The target was Protein DsrB from Rouxiella badensis, possibly a single domain of it: MGQIMKVNDLVTVKTDGGVRREGTVLEVETFYEGVMYLVALEDYPAGIWFFNESQSKDGTFVEPRDA

The starting antibody Fv, numbered sequentially along each chain, was: VH: EVKLVESGPELKKPGETVKISCKASGFTDTVYWMNWVKQAPGKGLKWMGWIYSRTLKPTYADDFKGRFAFSLETSASTAYLQINNLKNEDTATYFCARLDPLRHSMEYWGQGTTLTVSS VL: DIVMTQAPATLSVTPGDRVSLSCRASQSIDSFLYWYQQKSHESPRLLLKYASTPASGIPSRFSGSGSGSDFTLTINSVEPEDVGMYYCQNLFSAPVTFGGGTKLEIK

Co-folded model of the target and the binder:
Amino acid sequence: MGQIMKVNDLVTVKTDGGVRREGTVLEVETFYEGVMYLVALEDYPAGIWFFNESQSKDGTFVEPRDA
Amino acid sequence: EVKLVESGPELKKPGETVKISCKASGFTDTVYWMNWVKQAPGKGLKWMGWIYSRTLKPTYADDFKGRFAFSLETSASTAYLQINNLKNEDTATYFCARLDPLRHSMEYWGQGTTLTVSS
Amino acid sequence: DIVMTQAPATLSVTPGDRVSLSCRASQSIDSFLYWYQQKSHESPRLLLKYASTPASGIPSRFSGSGSGSDFTLTINSVEPEDVGMYYCQNLFSAPVTFGGGTKLEIK
Repeated sequence: MGQIMKVNDLVTVKTDGGVRREGTVLEVETFYEGVMYLVALEDYPAGIWFFNESQSKDGTFVEPRDA
Repeated sequence: EVKLVESGPELKKPGETVKISCKASGFTDTVYWMNWVKQAPGKGLKWMGWIYSRTLKPTYADDFKGRFAFSLETSASTAYLQINNLKNEDTATYFCARLDPLRHSMEYWGQGTTLTVSS
Repeated sequence: DIVMTQAPATLSVTPGDRVSLSCRASQSIDSFLYWYQQKSHESPRLLLKYASTPASGIPSRFSGSGSGSDFTLTINSVEPEDVGMYYCQNLFSAPVTFGGGTKLEIK
């Protein structure tokens, strides 16, 4: 069971090519398959949706960012 | 109380440089985009671009690539707009406006800085 | 770039009138449409966000409707202090774009 992030949390997100980008959580939607996060990025202040599957082997798309 | 206060009016000649400041007070959030908006006399609002508070990297609209530079001094809570090699068409009022991601709105605006460029 | 088109360019009204200002986007912007009032020699003031949600302190006579590409700002009963320019704004995607504005004036 992975950590569920909250609105206003600082996170990193997995993008194409595996490079992680910094972001801020704007919305959280929970499903039985996983958790959807709306994450604001530098060039997308309205946010982009990312999905953390409950049983992913490849790690998670959205992870907490240490201070 | 939160507010944005811009520097005073400027009168310049073509070829000169101007640096307009936008000082923020009362804000507690550290993630935001500071926008710059141009309004020529009698004209509408034109987005010039923004600077992102986390990376300090500016993004310019196509018409404002070149002579325009945005910067942000976080220790002074002040954003800057610099215009080099001034032209008569730069005559306008320049507004700073803060975009907050959690509100997803540009609710807070500076009072505007009037720039006049004339020979 | 998303082009924002406002109509009419000028609206001359009598206090107490109900008026409507149109804003059309060149492609869908969902509900990421914002309305601003700008009085003479002032900075813009946010009226409505997400097409219809009043900003803090906005009088109830201001309301908004629409989604996708067609939006309307309604002033239910115009007051003399409402004279000014009204702009719509796309915040769906960069570049940020404004409409050309509607001037509201009293006869």

All structures and outcomes here were computed, and none was checked by experiment.

## Step 1: VH Y52R

With VH Y52R, in CDR-H2, the modelled interface deteriorated. The tyrosine had rested against target E42. An arginine might seem a natural partner for a glutamate, but the variant could not be placed reliably on the target. The flat ring probably supplied a fit that a flexible, charged side chain could not.

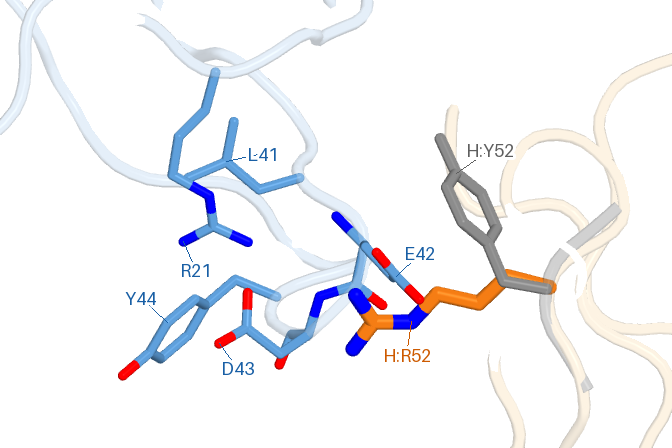
VH Y52R, laid onto the earlier pose near target E42, D43 and Y44, with the old side chain gray, the new one orange and target residues blue. These views use one predicted model apiece and draw its polar contacts as dashes; the description keeps to bonds found in a majority of the models.

## Step 2: VH V31L

VH V31L, in CDR-H1, left the modelled interface about level. Valine had only grazed L10 and T24 on the target's strands, and the longer leucine settled against T24. That extra contact brought no clear benefit, so the baseline kept valine.

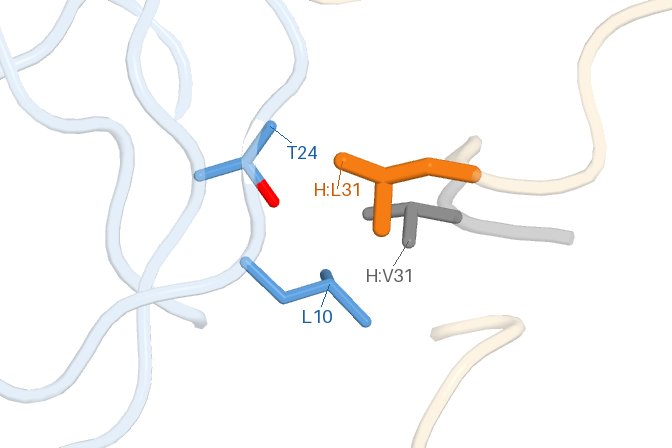
VH V31L beside target L10 and T24.

## Step 3: VH P101L

The CDR-H3 swap VH P101L brought a predicted loss. Proline had lightly brushed target L26, A40 and P45, a greasy patch that might have welcomed leucine. Yet no dependable binding geometry emerged. Proline restricts the backbone, so it may have been holding the loop in shape.

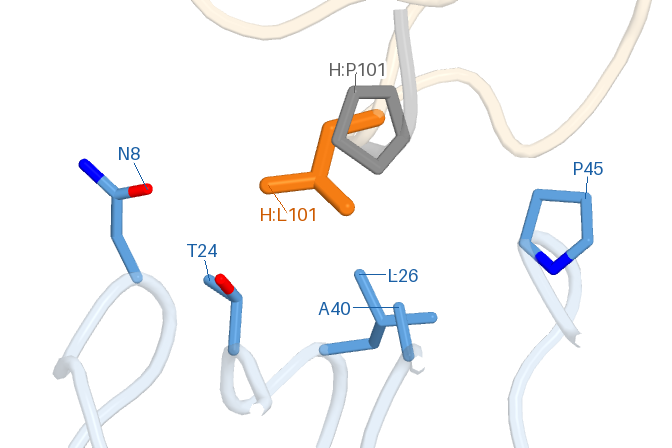
VH P101L with target L26, A40 and P45.

## Step 4: VH L99I

VH L99I, also in CDR-H3, made no real difference to the prediction. Both isomers lay against target P45. New contacts appeared elsewhere, from VH W50 to target D43, VH H104 to target L26 and VL L91 to target P45, but they added up to no advantage. Leucine stayed.

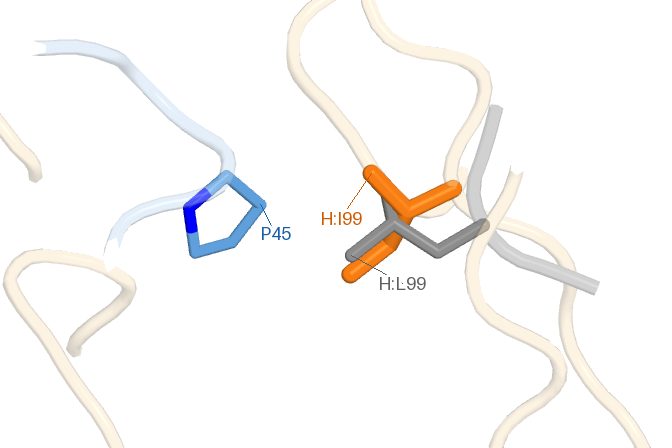
VH L99I next to target P45.

## Step 5: VH W33F

When VH W33F was tried in CDR-H1, the modelled interface deteriorated. Tryptophan had pressed against target E42 and P45 while hydrogen bonding to the E42 backbone. Phenylalanine is smaller and has no ring NH to donate, and the variant's placement became uncertain. Either the bond or the broader ring could have been what mattered.

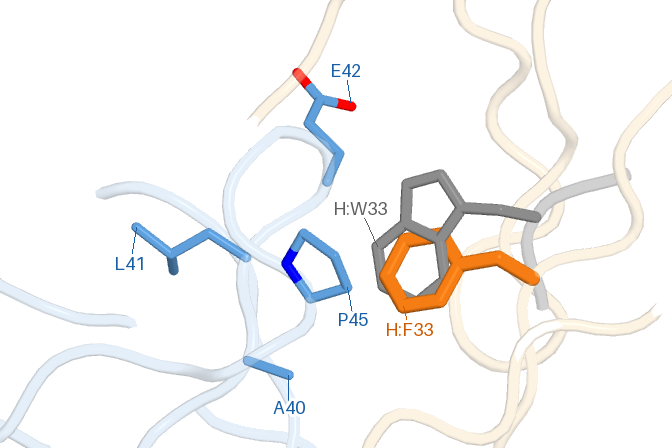
VH W33F near target E42 and P45.

## Step 6: VH W50L

VH W50L, in CDR-H2, came out as a predicted loss. The tryptophan had covered target P45, and with leucine the complex had no trustworthy arrangement. Proline rings sit well on aromatic faces, which leucine cannot offer.

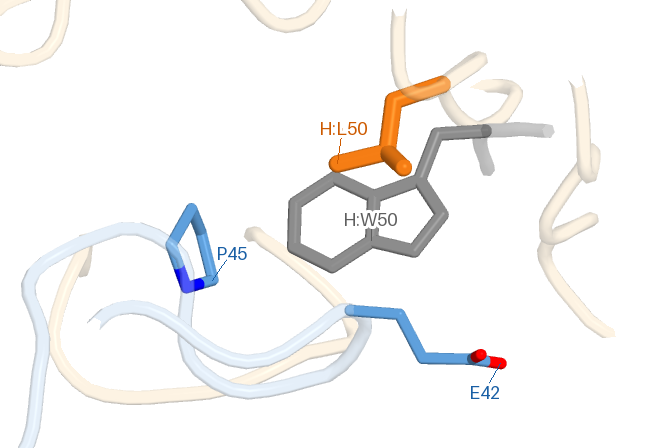
VH W50L with target E42 and P45.

## Step 7: VH T55V

After the CDR-H2 swap VH T55V, the modelled interface deteriorated. Threonine had made a hydrogen bond to target E42. Valine has nearly the same shape, with a methyl in place of the hydroxyl, yet it left the docking in doubt. That pointed to the hydroxyl as the useful part.

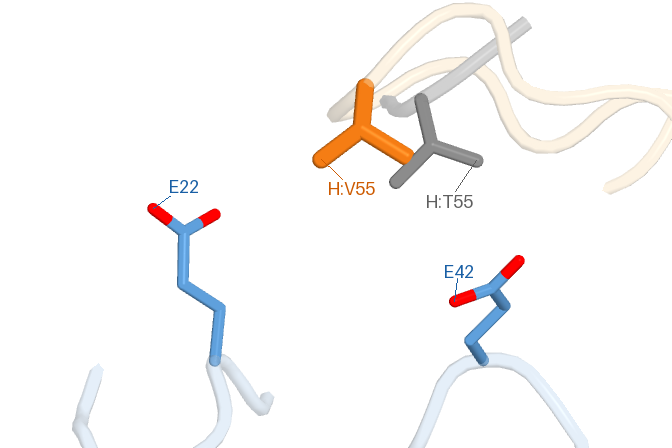
VH T55V near target E22 and E42.

## Step 8: VH P101W

VH P101W produced a predicted loss. Where proline had skimmed target L26, A40 and P45, tryptophan, like leucine before it, gave no reliable complex. Both results fitted a need for proline's rigidity, its small size, or both.

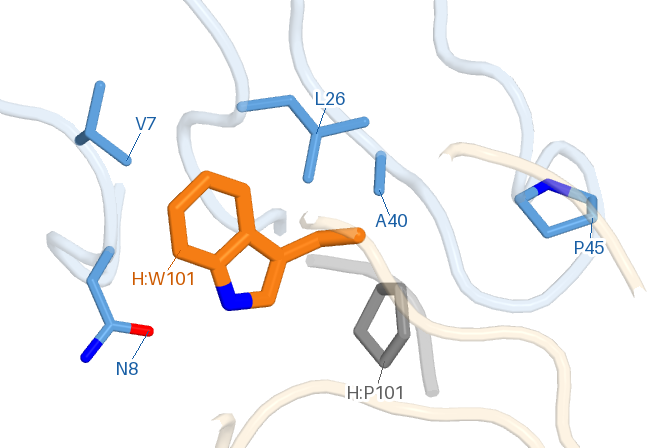
VH P101W among target N8, L26, A40 and P45.

## Step 9: VH K57H

With VH K57H, in CDR-H2, the modelled interface improved greatly. Lysine had made only glancing contact with target E42, and histidine did the same, so the contacts did not explain the gain. This variant became the baseline.

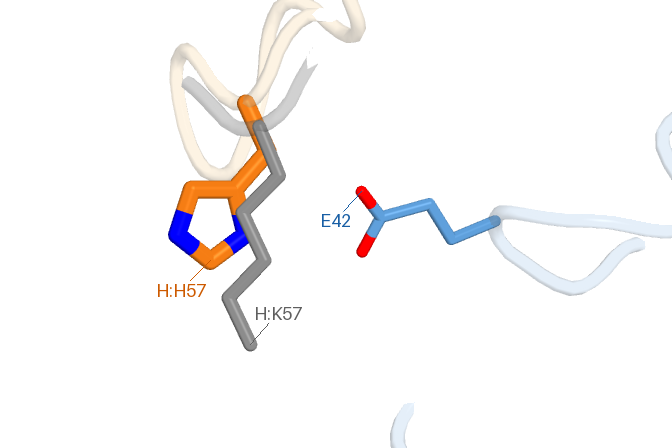
VH K57H beside target E42.

## Step 10: VL S93R

VL S93R, in CDR-L3, was neither a predicted gain nor a loss. Serine and arginine both leaned on target Y44, and the added length and charge found no new partner. The baseline retained serine.

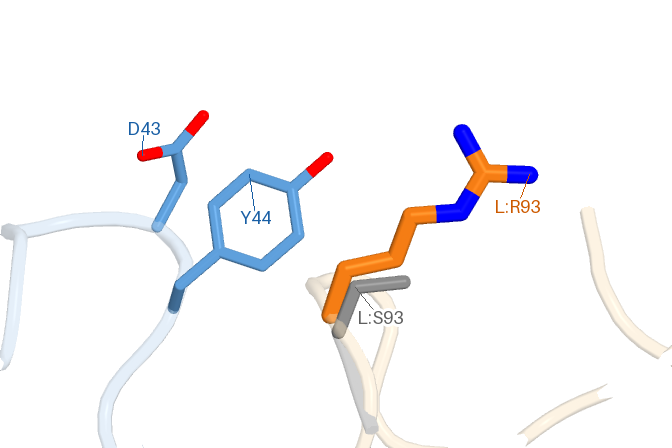
VL S93R with target D43 and Y44.

## Step 11: VH W50F

A predicted loss followed VH W50F. Tryptophan had sat firmly on target P45, whereas phenylalanine only just reached E42 and P45. A new hydrogen bond from VH H104 to target E27 did not compensate. Taken with the leucine result, this suggested that the position needed the reach of the larger ring system.

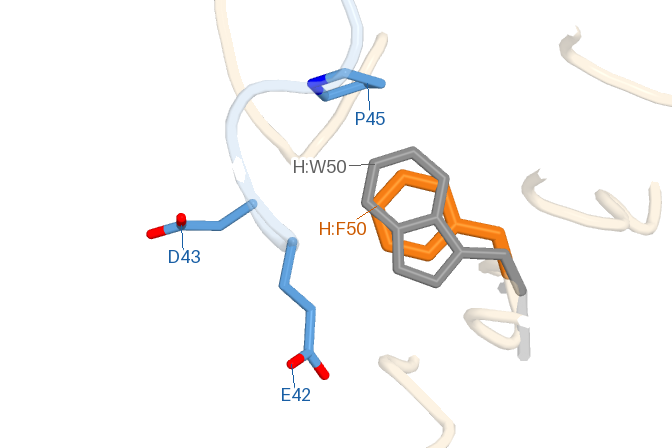
VH W50F near target E42, D43 and P45.

## Step 12: VH D29H

On making VH D29H in CDR-H1, the modelled interface deteriorated. Aspartate and histidine each had only a faint contact with target N8, which left the cause unclear. Aspartate was kept.

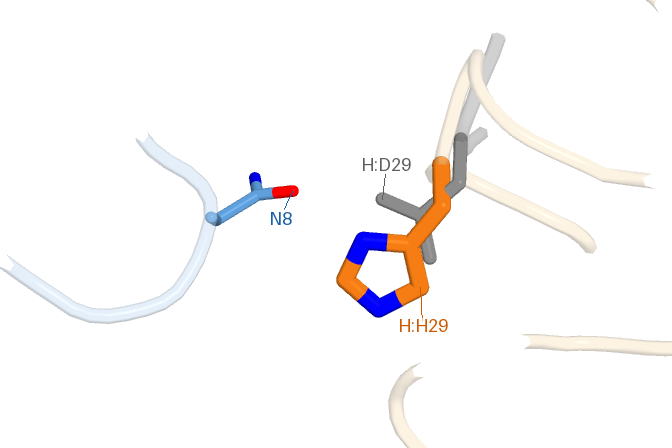
VH D29H next to target N8.

## Step 13: VL A94G

The CDR-L3 swap VL A94G delivered a predicted gain. Alanine had just brushed target D43, and glycine made no consistent contact with the target. Extra backbone freedom may have helped the loop settle, though the contacts offered no explanation. The glycine joined VH H57 in the baseline.

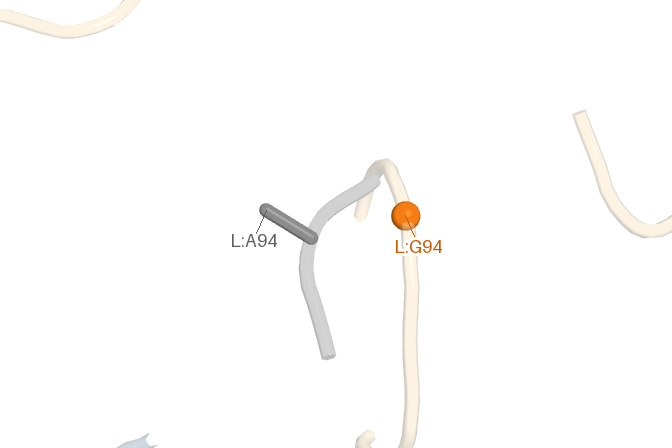
VL A94G, with no target residue close enough to be drawn.

## Step 14: VH H104Q

The modelled interface improved with VH H104Q, in CDR-H3. Histidine had touched target A46 in the starting design but had no persistent contact in the current baseline. Glutamine hydrogen bonded to the backbone of target P45, plausibly because its flexible amide could reach the carbonyl. Meanwhile VL F92 came to rest on target P45 and A46, and VL F32 left A46. The bond and the rearrangement may both have helped, and the swap was carried forward.

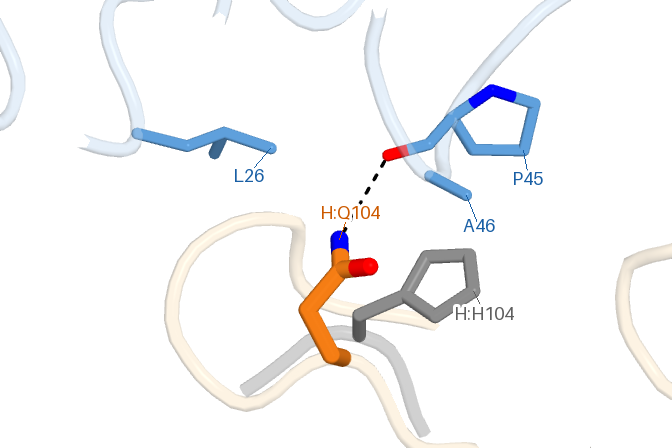
VH H104Q with target L26, P45 and A46.

## Step 15: VH R54A

VH R54A, in CDR-H2, led to a predicted loss. Arginine had formed a salt bridge with target E22 while lying near the like charge of target R65. Alanine removed both interactions and hardly reached E22, although VH P101 gained contact with target T24. The salt bridge was apparently worth more than any repulsion cost.

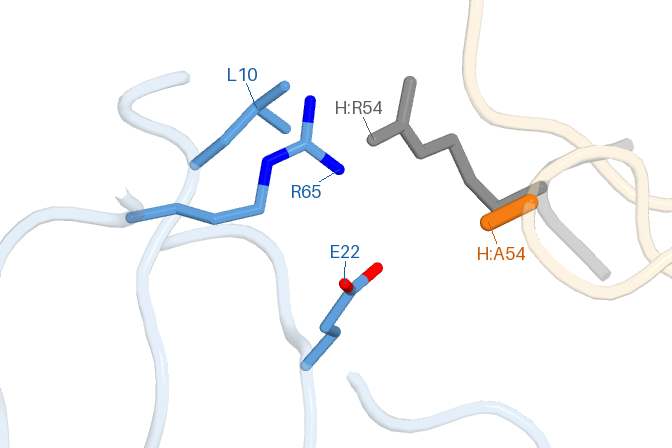
VH R54A with target L10, E22 and R65.

## Step 16: VL F92G

With VL F92G, in CDR-L3, the modelled interface deteriorated. Phenylalanine had covered target P45 and A46, while glycine kept no lasting contact. VL F32 returned to A46, and VH Q104 traded its backbone bond from target P45 to A46 and met target L26. These adjustments did not seem to replace the missing ring.

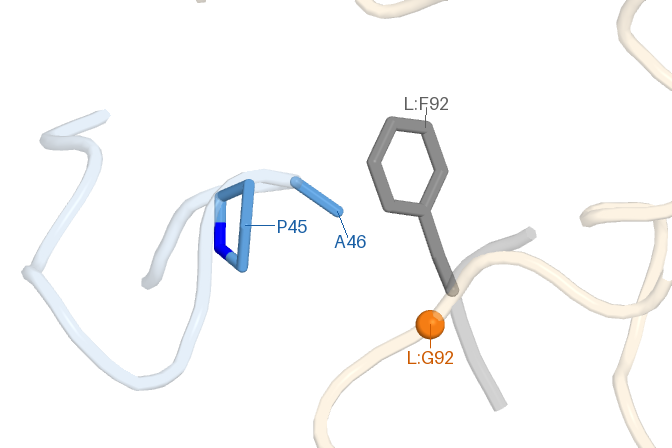
VL F92G beside target P45 and A46.

## What the predictions favored

The best design combined VH K57H/H104Q with VL A94G, a large predicted gain over the start, and its interface was modelled with confidence: VH: EVKLVESGPELKKPGETVKISCKASGFTDTVYWMNWVKQAPGKGLKWMGWIYSRTLHPTYADDFKGRFAFSLETSASTAYLQINNLKNEDTATYFCARLDPLRQSMEYWGQGTTLTVSS VL: DIVMTQAPATLSVTPGDRVSLSCRASQSIDSFLYWYQQKSHESPRLLLKYASTPASGIPSRFSGSGSGSDFTLTINSVEPEDVGMYYCQNLFSGPVTFGGGTKLEIK

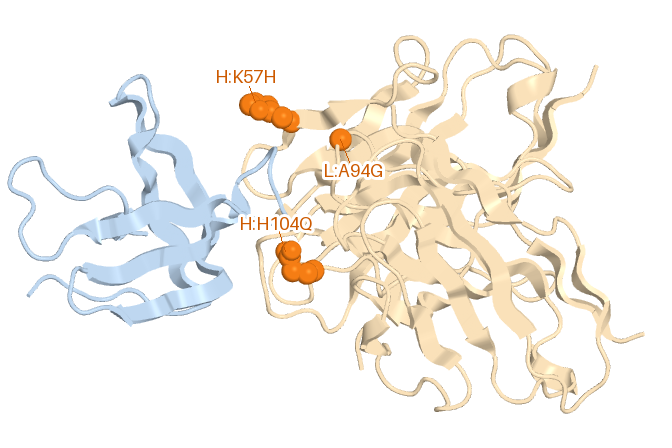
The whole final complex, with the target pale blue, the binder pale orange and the side chains that differ from the start as orange spheres.

The predictions centered on the target loop holding E42, P45 and A46. Around P45 they favored large aromatics, namely tryptophans at VH 33 and 50 and phenylalanine at VL 92, along with leucine or isoleucine at VH 99. They also favored well-placed hydrogen bond donors: VH W33 to the backbone of target E42, VH T55 to E42, and VH Q104 to the backbone of target P45. Beside E42, VH 52 did better with tyrosine than with arginine.

On the target's strands, the models favored VH R54 paired with E22. VH L102, which was never varied, lay against target N8 and L26, and VH D29 hydrogen bonded to N8 in the final model. Histidine at VH 57 and glycine at VL 94 were preferred for reasons the contacts did not reveal.

The predictions argued against shrinking the aromatics, removing the VH T55 hydroxyl or the VH R54 salt bridge, putting histidine at VH 29, and replacing VH P101 with a bulky residue. Longer side chains at VH 31 and VL 93 were tolerated but brought no predicted gain.